# Designing a nanobody against a MerR family transcriptional regulator

The target is a MerR family transcriptional regulator, possibly just one domain of it: MRVGALARQTGMTRDTIRFYERRGLISSRPSQDPSNSYRDYPDDTVDRLDMIAQARDAGMSIAELEVLVRVMETGDLETFDADRFLAGKIAEIKASIERSKRFVAVLEATRKALSRAVQ

The starting nanobody, numbered sequentially along its chain: DVQLVESGGGLVQAGGSLGLSCAASGTSGFILAVGWYRQAPGKQREMVATSFSNGGTIYADSAKGRFTISRDNAKNTVYLQMNSLKPEDTAVYYCNYLLYSSRRGFEEYWGQGTQVTVSS

Computed backbone of the complex, before any changes:
Amino acid sequence: MRVGALARQTGMTRDTIRFYERRGLISSRPSQDPSNSYRDYPDDTVDRLDMIAQARDAGMSIAELEVLVRVMETGDLETFDADRFLAGKIAEIKASIERSKRFVAVLEATRKALSRAVQ
Amino acid sequence: DVQLVESGGGLVQAGGSLGLSCAASGTSGFILAVGWYRQAPGKQREMVATSFSNGGTIYADSAKGRFTISRDNAKNTVYLQMNSLKPEDTAVYYCNYLLYSSRRGFEEYWGQGTQVTVSS
Repeated sequence: MRVGALARQTGMTRDTIRFYERRGLISSRPSQDPSNSYRDYPDDTVDRLDMIAQARDAGMSIAELEVLVRVMETGDLETFDADRFLAGKIAEIKASIERSKRFVAVLEATRKALSRAVQ
Repeated sequence: DVQLVESGGGLVQAGGSLGLSCAASGTSGFILAVGWYRQAPGKQREMVATSFSNGGTIYADSAKGRFTISRDNAKNTVYLQMNSLKPEDTAVYYCNYLLYSSRRGFEEYWGQGTQVTVSS
């Protein structure tokens, strides 16, 4: 599919999609139509971009995603301690979950207090 | 529904070889990783080999140099070639699929298992 269709289906900008391709997180190939210079993305690219978006929302950086993709491409666990990296990232995300839970409690208490003040 | 069917298990003499296969059906979305795990009596299930969608493979130390994972994407089938088998390779072998789709997120599926018995 073309970048325009991919942008429409994912809600991402064309520039964001091209950035992810430049960083090696997704791939494309030249169009089979020699009369144009468009690039074609595999149909599973929609799911790949959604997976990237979820990881970004959870607090993973682009550089961290590049490391994971490289490990998955090479299988090289001897020069990169993937277990330590993943354990550290899991701990960071768990801490973020706890911070969000605490703030929800603050919002609920504030809502209750404001409801009583109106009465 | 996703179904995984392992085959190729059996009884073999030490030093022999077996080829396992796992045919998958009903898969949707992106297959992120496929792999082989095993569980010997009284032991925990352990990873033997994993193949990632972008070409990387990893092996348990006990399998390196003896076992080879491969895929046939057209048949949606993953293989494990096991050479130089030892009695300690005796276990039930399971295939595992890790999938991702925007609708369902991450999903993990296991086969029913195939018995491998290596006699001394």

All structures and outcomes here are predictions, with no affinity measurements behind them.

## CDR1 and CDR2 around target Met72

Round 1 makes the substitution Ile58→Thr in the starting design, our initial parent sequence. This CDR2 isoleucine rests against Gly75 and Leu77 in a target loop. The variant ranks worse and is dropped. No reliable binding pose emerges, perhaps because the smaller, more polar threonine covers Leu77 poorly.

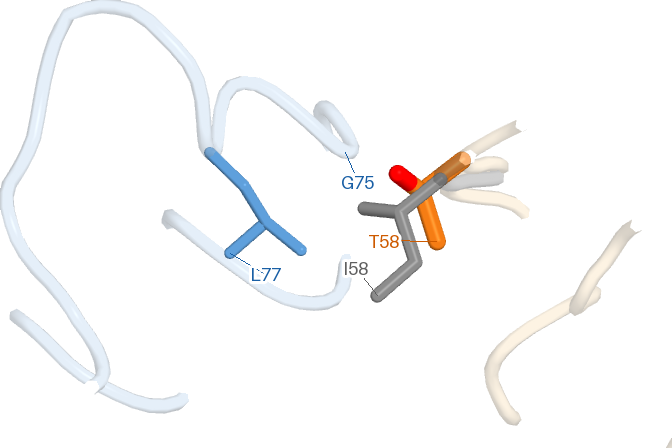
Ile58→Thr beside target Gly75 and Leu77, with the old side chain in gray, the new one in orange and target residues in blue. Throughout, dashed lines are the polar contacts of just the one model drawn; a bond that most other predictions lack is treated as absent in the text.

Round 2 combines Gly29→Asp/Gly56→Leu. Gly29 in CDR1 only grazes target Asp47, while Gly56 in CDR2 makes backbone-to-backbone hydrogen bonds with target Met72 and Glu73. The pair underperforms badly in silico, and its placement is uncertain. Leucine could crowd the backbone pairing, or aspartate could repel Asp47.

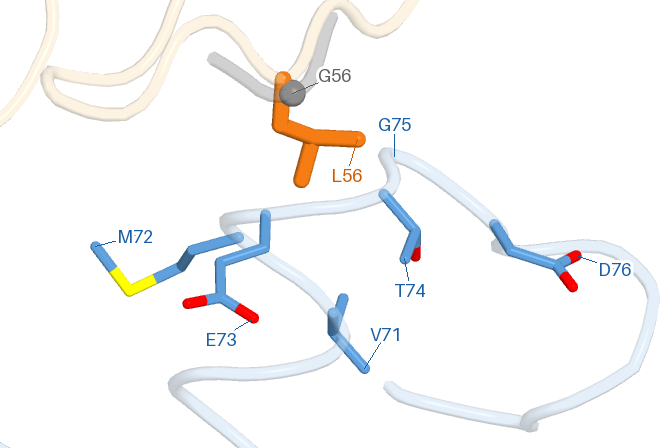
Gly56→Leu laid onto the parent's pose, with target Val71 through Asp76.

In round 3, Leu32→Ser changes a CDR1 residue that touches target Met51 and Met72. It is predicted to be harmful, leaving no dependable pose. Methionines pair well with nonpolar side chains, and a small hydroxyl-bearing one probably offers them too little.

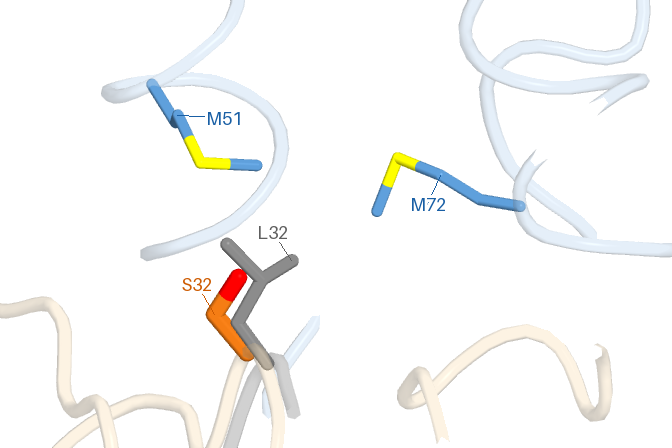
Leu32→Ser with target Met51 and Met72.

## The aromatic contacts, from target Met72 to Asp44

Round 4 tests Phe52→Ser/Tyr100→Glu. Phe52 in CDR2 leans on target Met72. Tyr100 in CDR3 lies against Asp47, Asp50, Met51 and Gln54 of a target helix, hydrogen-bonding to Asp50 and Gln54. The result is far inferior by the score, with no convincing complex. Two rings vanish and a negative charge arrives near two aspartates, any of which might be responsible.

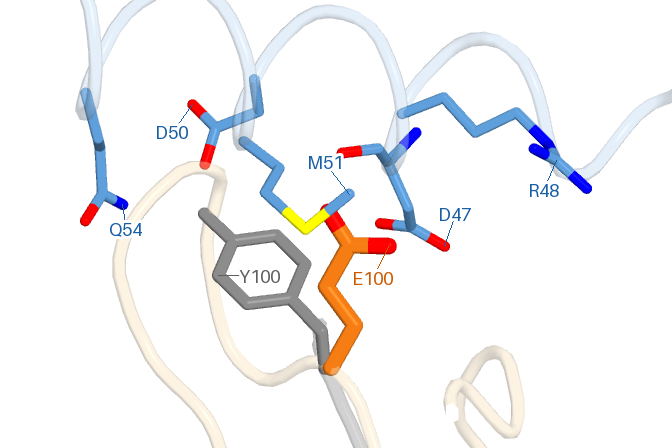
Tyr100→Glu superimposed on the parent's pose, with target Asp47, Arg48, Asp50, Met51 and Gln54.

Round 5 alters only the ring beside target Met72, with Phe52→Leu. This ranks worse, and the pose becomes unreliable. Hydrophobicity alone seems insufficient here. A flat aromatic face is a good partner for methionine's sulfur and methyl group, and leucine lacks one.

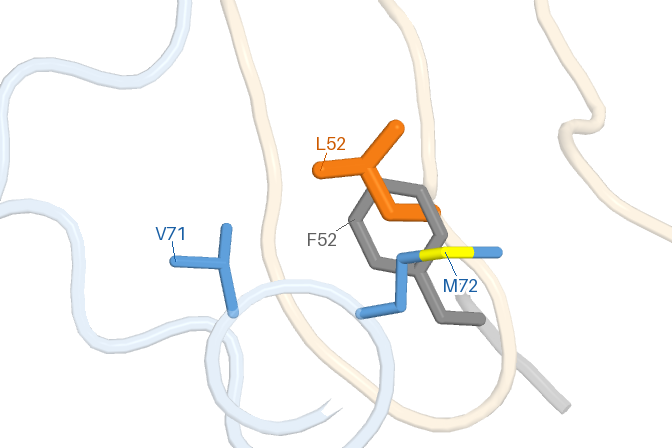
Phe52→Leu next to target Val71 and Met72.

Round 6, Tyr100→Asp, replaces just the tyrosine that hydrogen-bonds to target Asp50 and Gln54. The predicted harm is large, and no trustworthy pose remains. Aspartate is probably too short to cover Met51, and it brings a like charge toward Asp47 and Asp50.

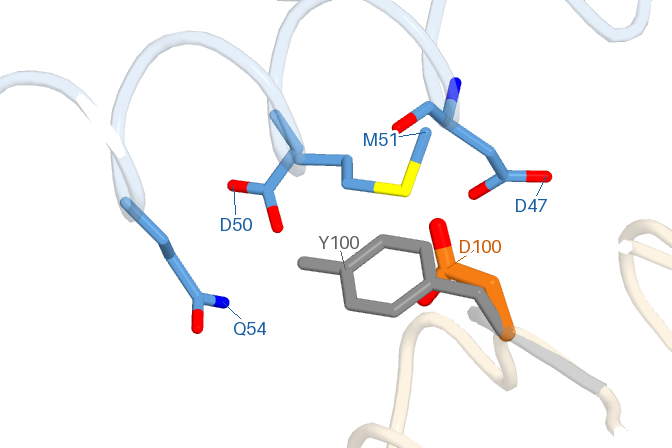
Tyr100→Asp overlaid on the parent's pose, with target Asp47, Asp50, Met51 and Gln54.

Round 7 pairs Phe30→Thr/Ser101→Arg. Phe30 in CDR1 sits against target Asp44, Arg48 and Met51, whereas Ser101 in CDR3 just brushes Asp47. The variant ranks far worse and cannot be placed with confidence. Losing the broad phenyl ring is a plausible cause, though the bulky arginine may also contribute.

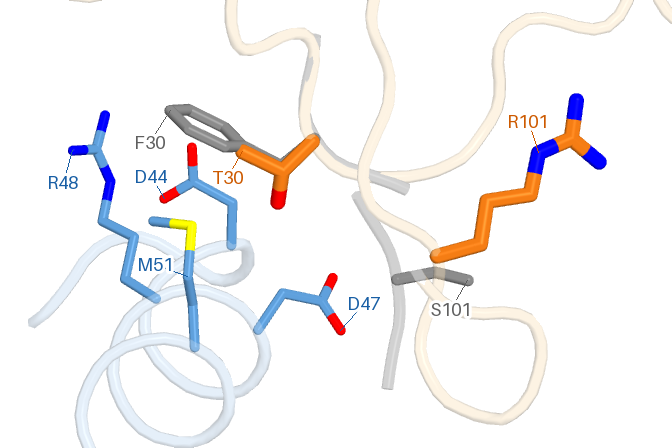
Phe30→Thr/Ser101→Arg laid onto the parent's pose, with target Asp44, Asp47, Arg48 and Met51.

## The target's Met51 helix and the backbone around Glu73

The parent sequence is still the starting design when round 8 applies Asn54→Gly/Glu107→Arg/Glu108→Asn. Asn54 in CDR2 hydrogen-bonds to the backbone of target Val69 and Glu73 and contacts Met72 and Glu73. Neither CDR3 glutamate touches the target consistently. Together the substitutions underperform in silico, without a settled pose. They alter both a contacting residue and the charge of CDR3, so this round alone cannot identify the cause.

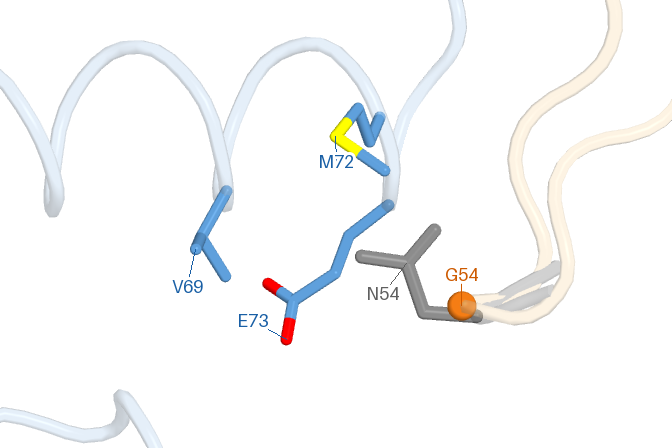
Asn54→Gly overlaid on the parent's pose, with target Val69, Met72 and Glu73.

Round 9 brings Phe30→Leu/Leu32→Tyr/Gly56→Ala. The first two positions share target Met51 and reach Arg48 and Met72 respectively, while the glycine pairs with the backbone of Met72 and Glu73. The combination is inferior by the score, and its pose is doubtful. A lost ring at 30, extra bulk at 32 or a methyl group at 56 could each upset the fit.

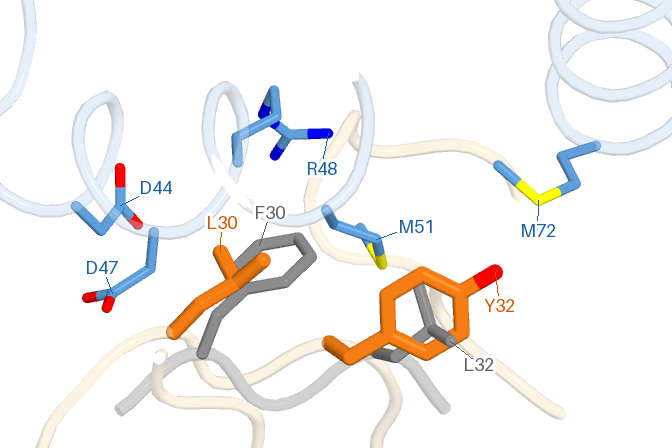
Phe30→Leu/Leu32→Tyr with target Asp44, Asp47, Arg48, Met51 and Met72.

Round 10 tries Gly29→Ser/Tyr100→Leu, changing the glycine at the edge of target Asp47 and the tyrosine spanning Asp47 to Gln54. It ranks much worse, with no credible pose. Leucine's side chain cannot hydrogen-bond to Asp50 or Gln54, which may explain the result, although the serine's share is unknown.

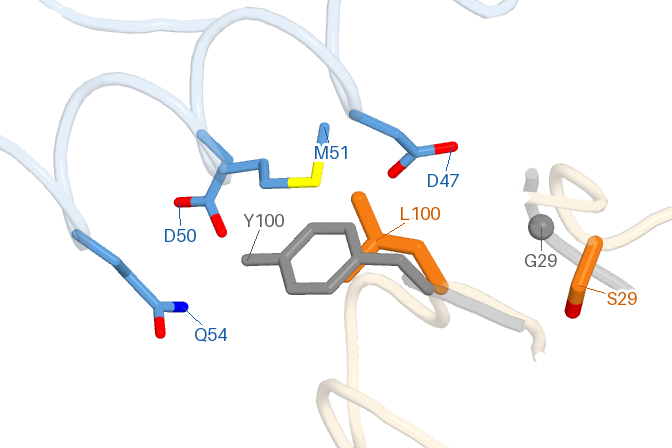
Gly29→Ser/Tyr100→Leu placed on the parent's pose, with target Asp47, Asp50, Met51 and Gln54.

Round 11 makes Thr57→Gly at a CDR2 position that only skims target Gly75. The substitution is predicted to be harmless but no improvement, so it is not kept. Gly57 has no lasting target contact, and elsewhere the binder's Leu32 loses touch with Met51. The threonine apparently contributes little.

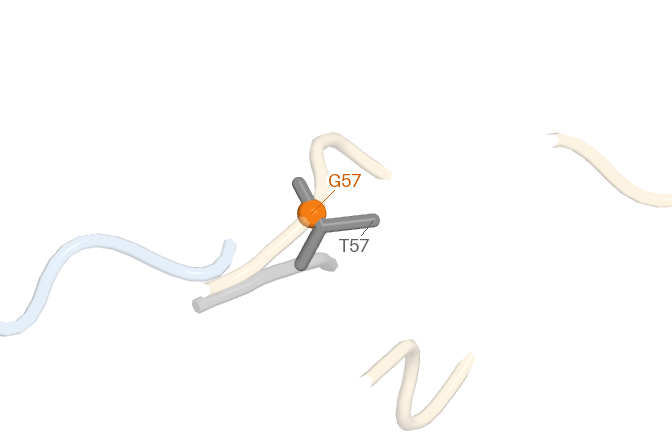
Thr57→Gly, with no target residue near enough to be drawn.

Next door, round 12 tests Gly56→Ser, where the binder's backbone meets that of target Met72 and Glu73. The variant is far inferior by the score and has no reliable pose. Even a small side chain seems unwelcome. Glycine may be needed for the close approach, or for backbone angles that other residues adopt less easily.

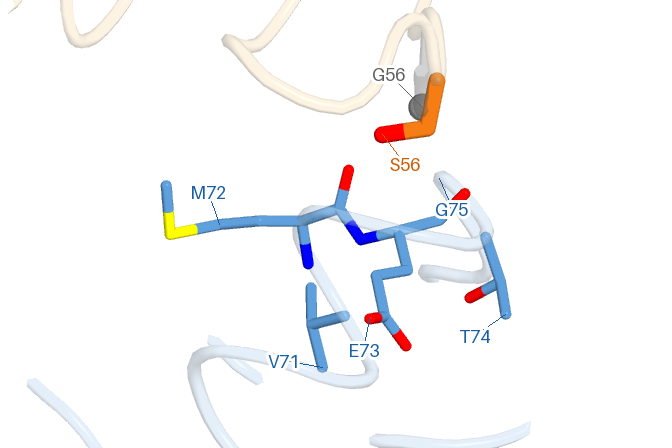
Gly56→Ser superimposed on the parent's pose, with target Val71 through Gly75.

Round 13 changes that same backbone-pairing glycine along with the tyrosine bonded to target Asp50 and Gln54, using Gly56→Lys/Tyr100→His. It underperforms heavily in silico, again without a clear pose. Given the serine result, lysine at 56 could be cause enough. Histidine may also lack tyrosine's reach, but this pair cannot establish that.

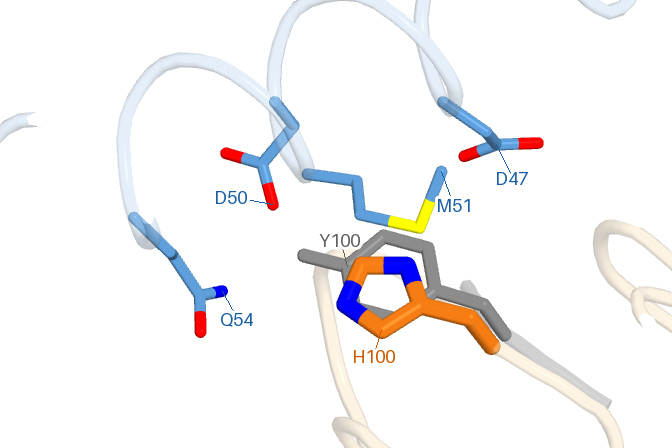
Tyr100→His laid onto the parent's pose, with target Asp47, Asp50, Met51 and Gln54.

Round 14 takes Asn54→Gly by itself, removing the side chain that hydrogen-bonds to the backbone of target Val69 and Glu73. It outperforms the starting design in silico and becomes the parent sequence. Gly54 makes only faint contact with Met72 and Glu73, so the contacts do not explain the gain. Perhaps glycine eases the CDR2 turn. The result also suggests that round 8 suffered from one or both of its CDR3 substitutions.

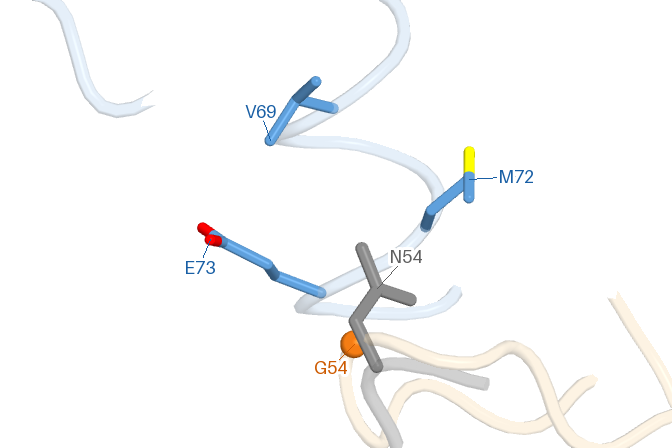
Asn54→Gly with target Val69, Met72 and Glu73.

## CDR1 and CDR3 along target Asp44 to Gln54

Round 15 adds Gly29→Val to the new parent, in which the glycine grazes target Asp44 and Asp47. This is predicted to be harmful and is discarded. Valine touches the same residues just as lightly, so the contacts offer no explanation. CDR1 may simply favor glycine's flexibility here.

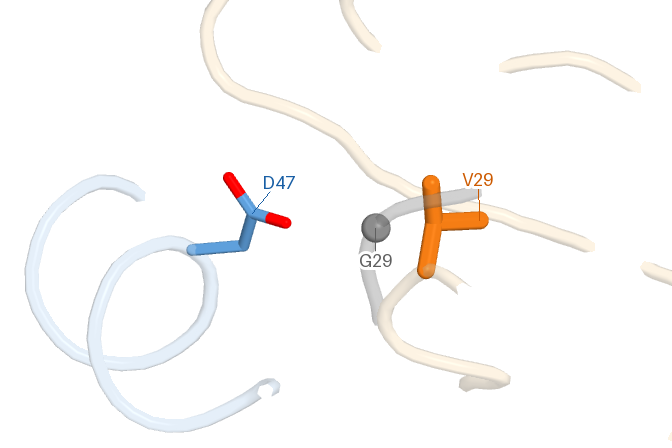
Gly29→Val near target Asp47.

Round 16 isolates Tyr100→Leu. In this parent, the tyrosine contacts target Asp47, Asp50 and Met51 and hydrogen-bonds to Asp50. Leucine ranks far worse, and the complex can no longer be modelled with confidence. As with aspartate, the likely problem is the loss of a broad ring that can also donate a hydrogen bond.

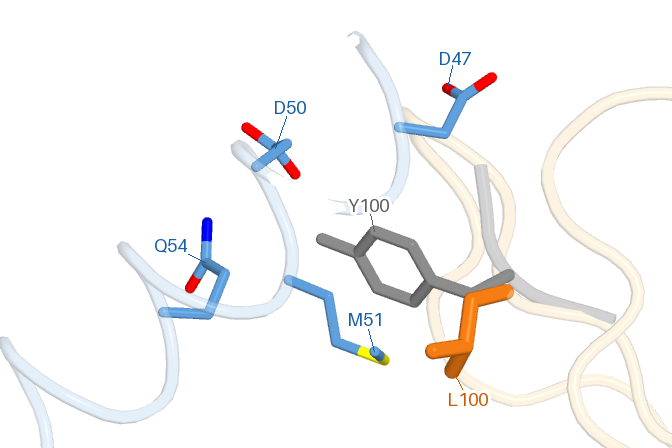
Tyr100→Leu overlaid on the parent's pose, with target Asp47, Asp50, Met51 and Gln54.

Round 17 introduces Phe30→Trp/Ser102→Arg. Phe30 lies against target Asp44, Arg48 and Met51. Ser102 in CDR3 touches Asp50 and makes a backbone hydrogen bond with Asp47. The pair is superior by the score, and both substitutions join the parent sequence.

Trp30 keeps the phenylalanine's partners and extends to Met72. Arg102 retains the serine's contacts and adds a hydrogen bond to the backbone of target Gln9. Its positive charge may also suit the nearby aspartates. Both larger side chains reach new parts of the target, but the credit cannot be divided between them.

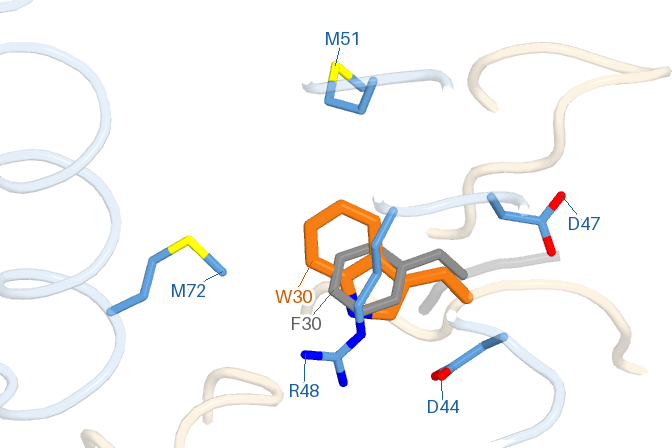
Phe30→Trp with target Asp44, Asp47, Arg48, Met51 and Met72.

Round 18 combines Leu32→Ile/Tyr100→Trp/Glu107→Gln. By now Leu32 only brushes target Met72. Tyr100 contacts Asp47, Asp50 and Met51, with hydrogen bonds to Asp50 and Gln54, and Glu107 has no stable partner on the target. The set is predicted to be helpful, and all three are carried forward.

Ile32 settles against Met51. Trp100 hydrogen-bonds to Asp50 and rests on Met51 and Gln54, though the tyrosine's Asp47 contact and Gln54 hydrogen bond are gone. The binder's Phe106 also loses its contact with Met51, and Gln107 stays clear of the target. Tryptophan preserves the combination of a large ring and a donor, which may be why it fits. The gain could come from a better fit around Met51 or from shedding a negative charge, as none of the three is tested alone.

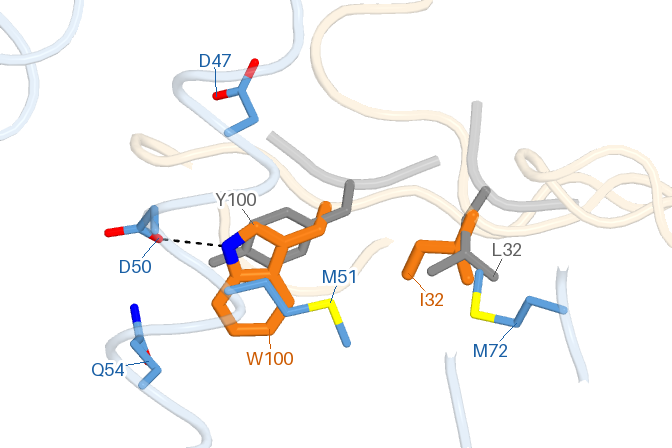
Leu32→Ile/Tyr100→Trp with target Asp47, Asp50, Met51, Gln54 and Met72.

Round 19 applies Trp30→Leu/Arg102→Ser. Trp30 spans target Asp44, Arg48, Met51 and Met72. Arg102 touches Val46 and Asp50, bonds to the Gln9 backbone and uses its own backbone to bond with Asp47. The variant ranks worse and is set aside.

Leu30 holds Asp44 and Arg48 but reaches neither methionine. Ser102 keeps Asp47 and Asp50 while giving up Gln9 and Val46. The binder's Trp100 gains contact with Asp47, apparently too little to compensate. This supports the value of the larger side chains as a pair, without separating them.

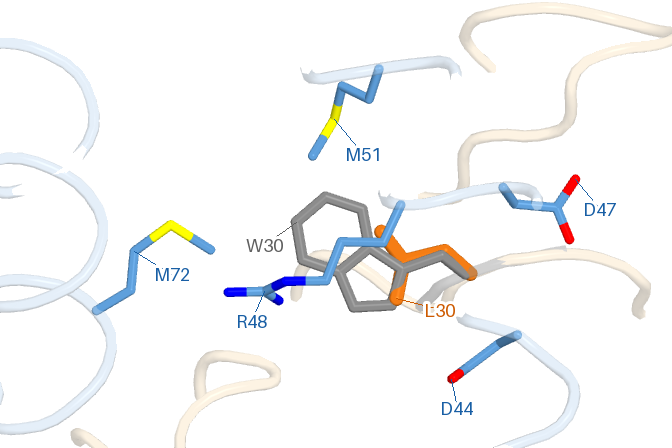
Trp30→Leu with target Asp44, Asp47, Arg48, Met51 and Met72.

## The whole interface

The best design comes from round 18 and carries Phe30→Trp/Leu32→Ile/Asn54→Gly/Tyr100→Trp/Ser102→Arg/Glu107→Gln. It ranks far better than the starting design, and its interface is predicted with confidence.

Its sequence is: DVQLVESGGGLVQAGGSLGLSCAASGTSGWIIAVGWYRQAPGKQREMVATSFSGGGTIYADSAKGRFTISRDNAKNTVYLQMNSLKPEDTAVYYCNYLLWSRRRGFQEYWGQGTQVTVSS

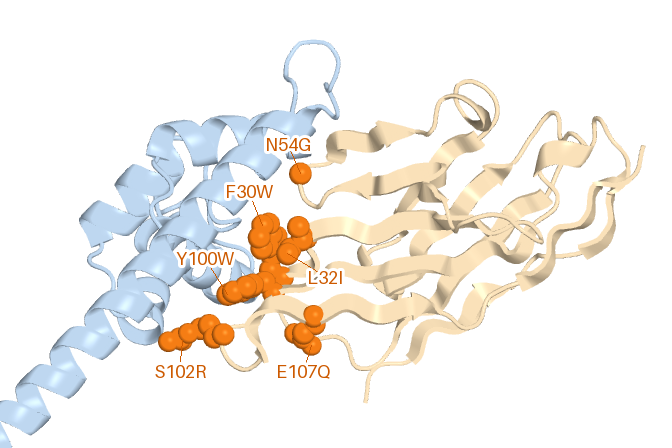
The final complex, with the target in pale blue, the binder in pale orange and side chains that differ from the start as orange spheres.

## What this target wants from a binder

The predictions favor nonpolar cover for target Met51 and Met72. In the best design, Trp30 bridges both, an aliphatic residue at 32 meets Met51, and the Phe52 ring meets Met72. Ile58 extends this cover to target Gly75 and Leu77. Smaller or more polar replacements at 32, 52 and 58 each rank worse on their own.

Along the acidic helix, the predictions favor a large aromatic hydrogen-bond donor at binder position 100, either tyrosine or tryptophan, to engage target Asp50 and cover Met51. Arginine at 102 keeps a backbone bond to Asp47 and reaches Gln9, though its predicted benefit is seen only together with Trp30.

In CDR2, they favor glycine at 56, where the backbone pairs with target Met72 and Glu73, and glycine over asparagine at 54, despite the lost hydrogen bonds. Glycine also ranks above valine at 29, while position 57 seems more forgiving.

Above all, the predictions argue against adding any side chain at 56, putting an acidic or aliphatic residue at 100, or giving up the aromatic rings that face the target's methionines.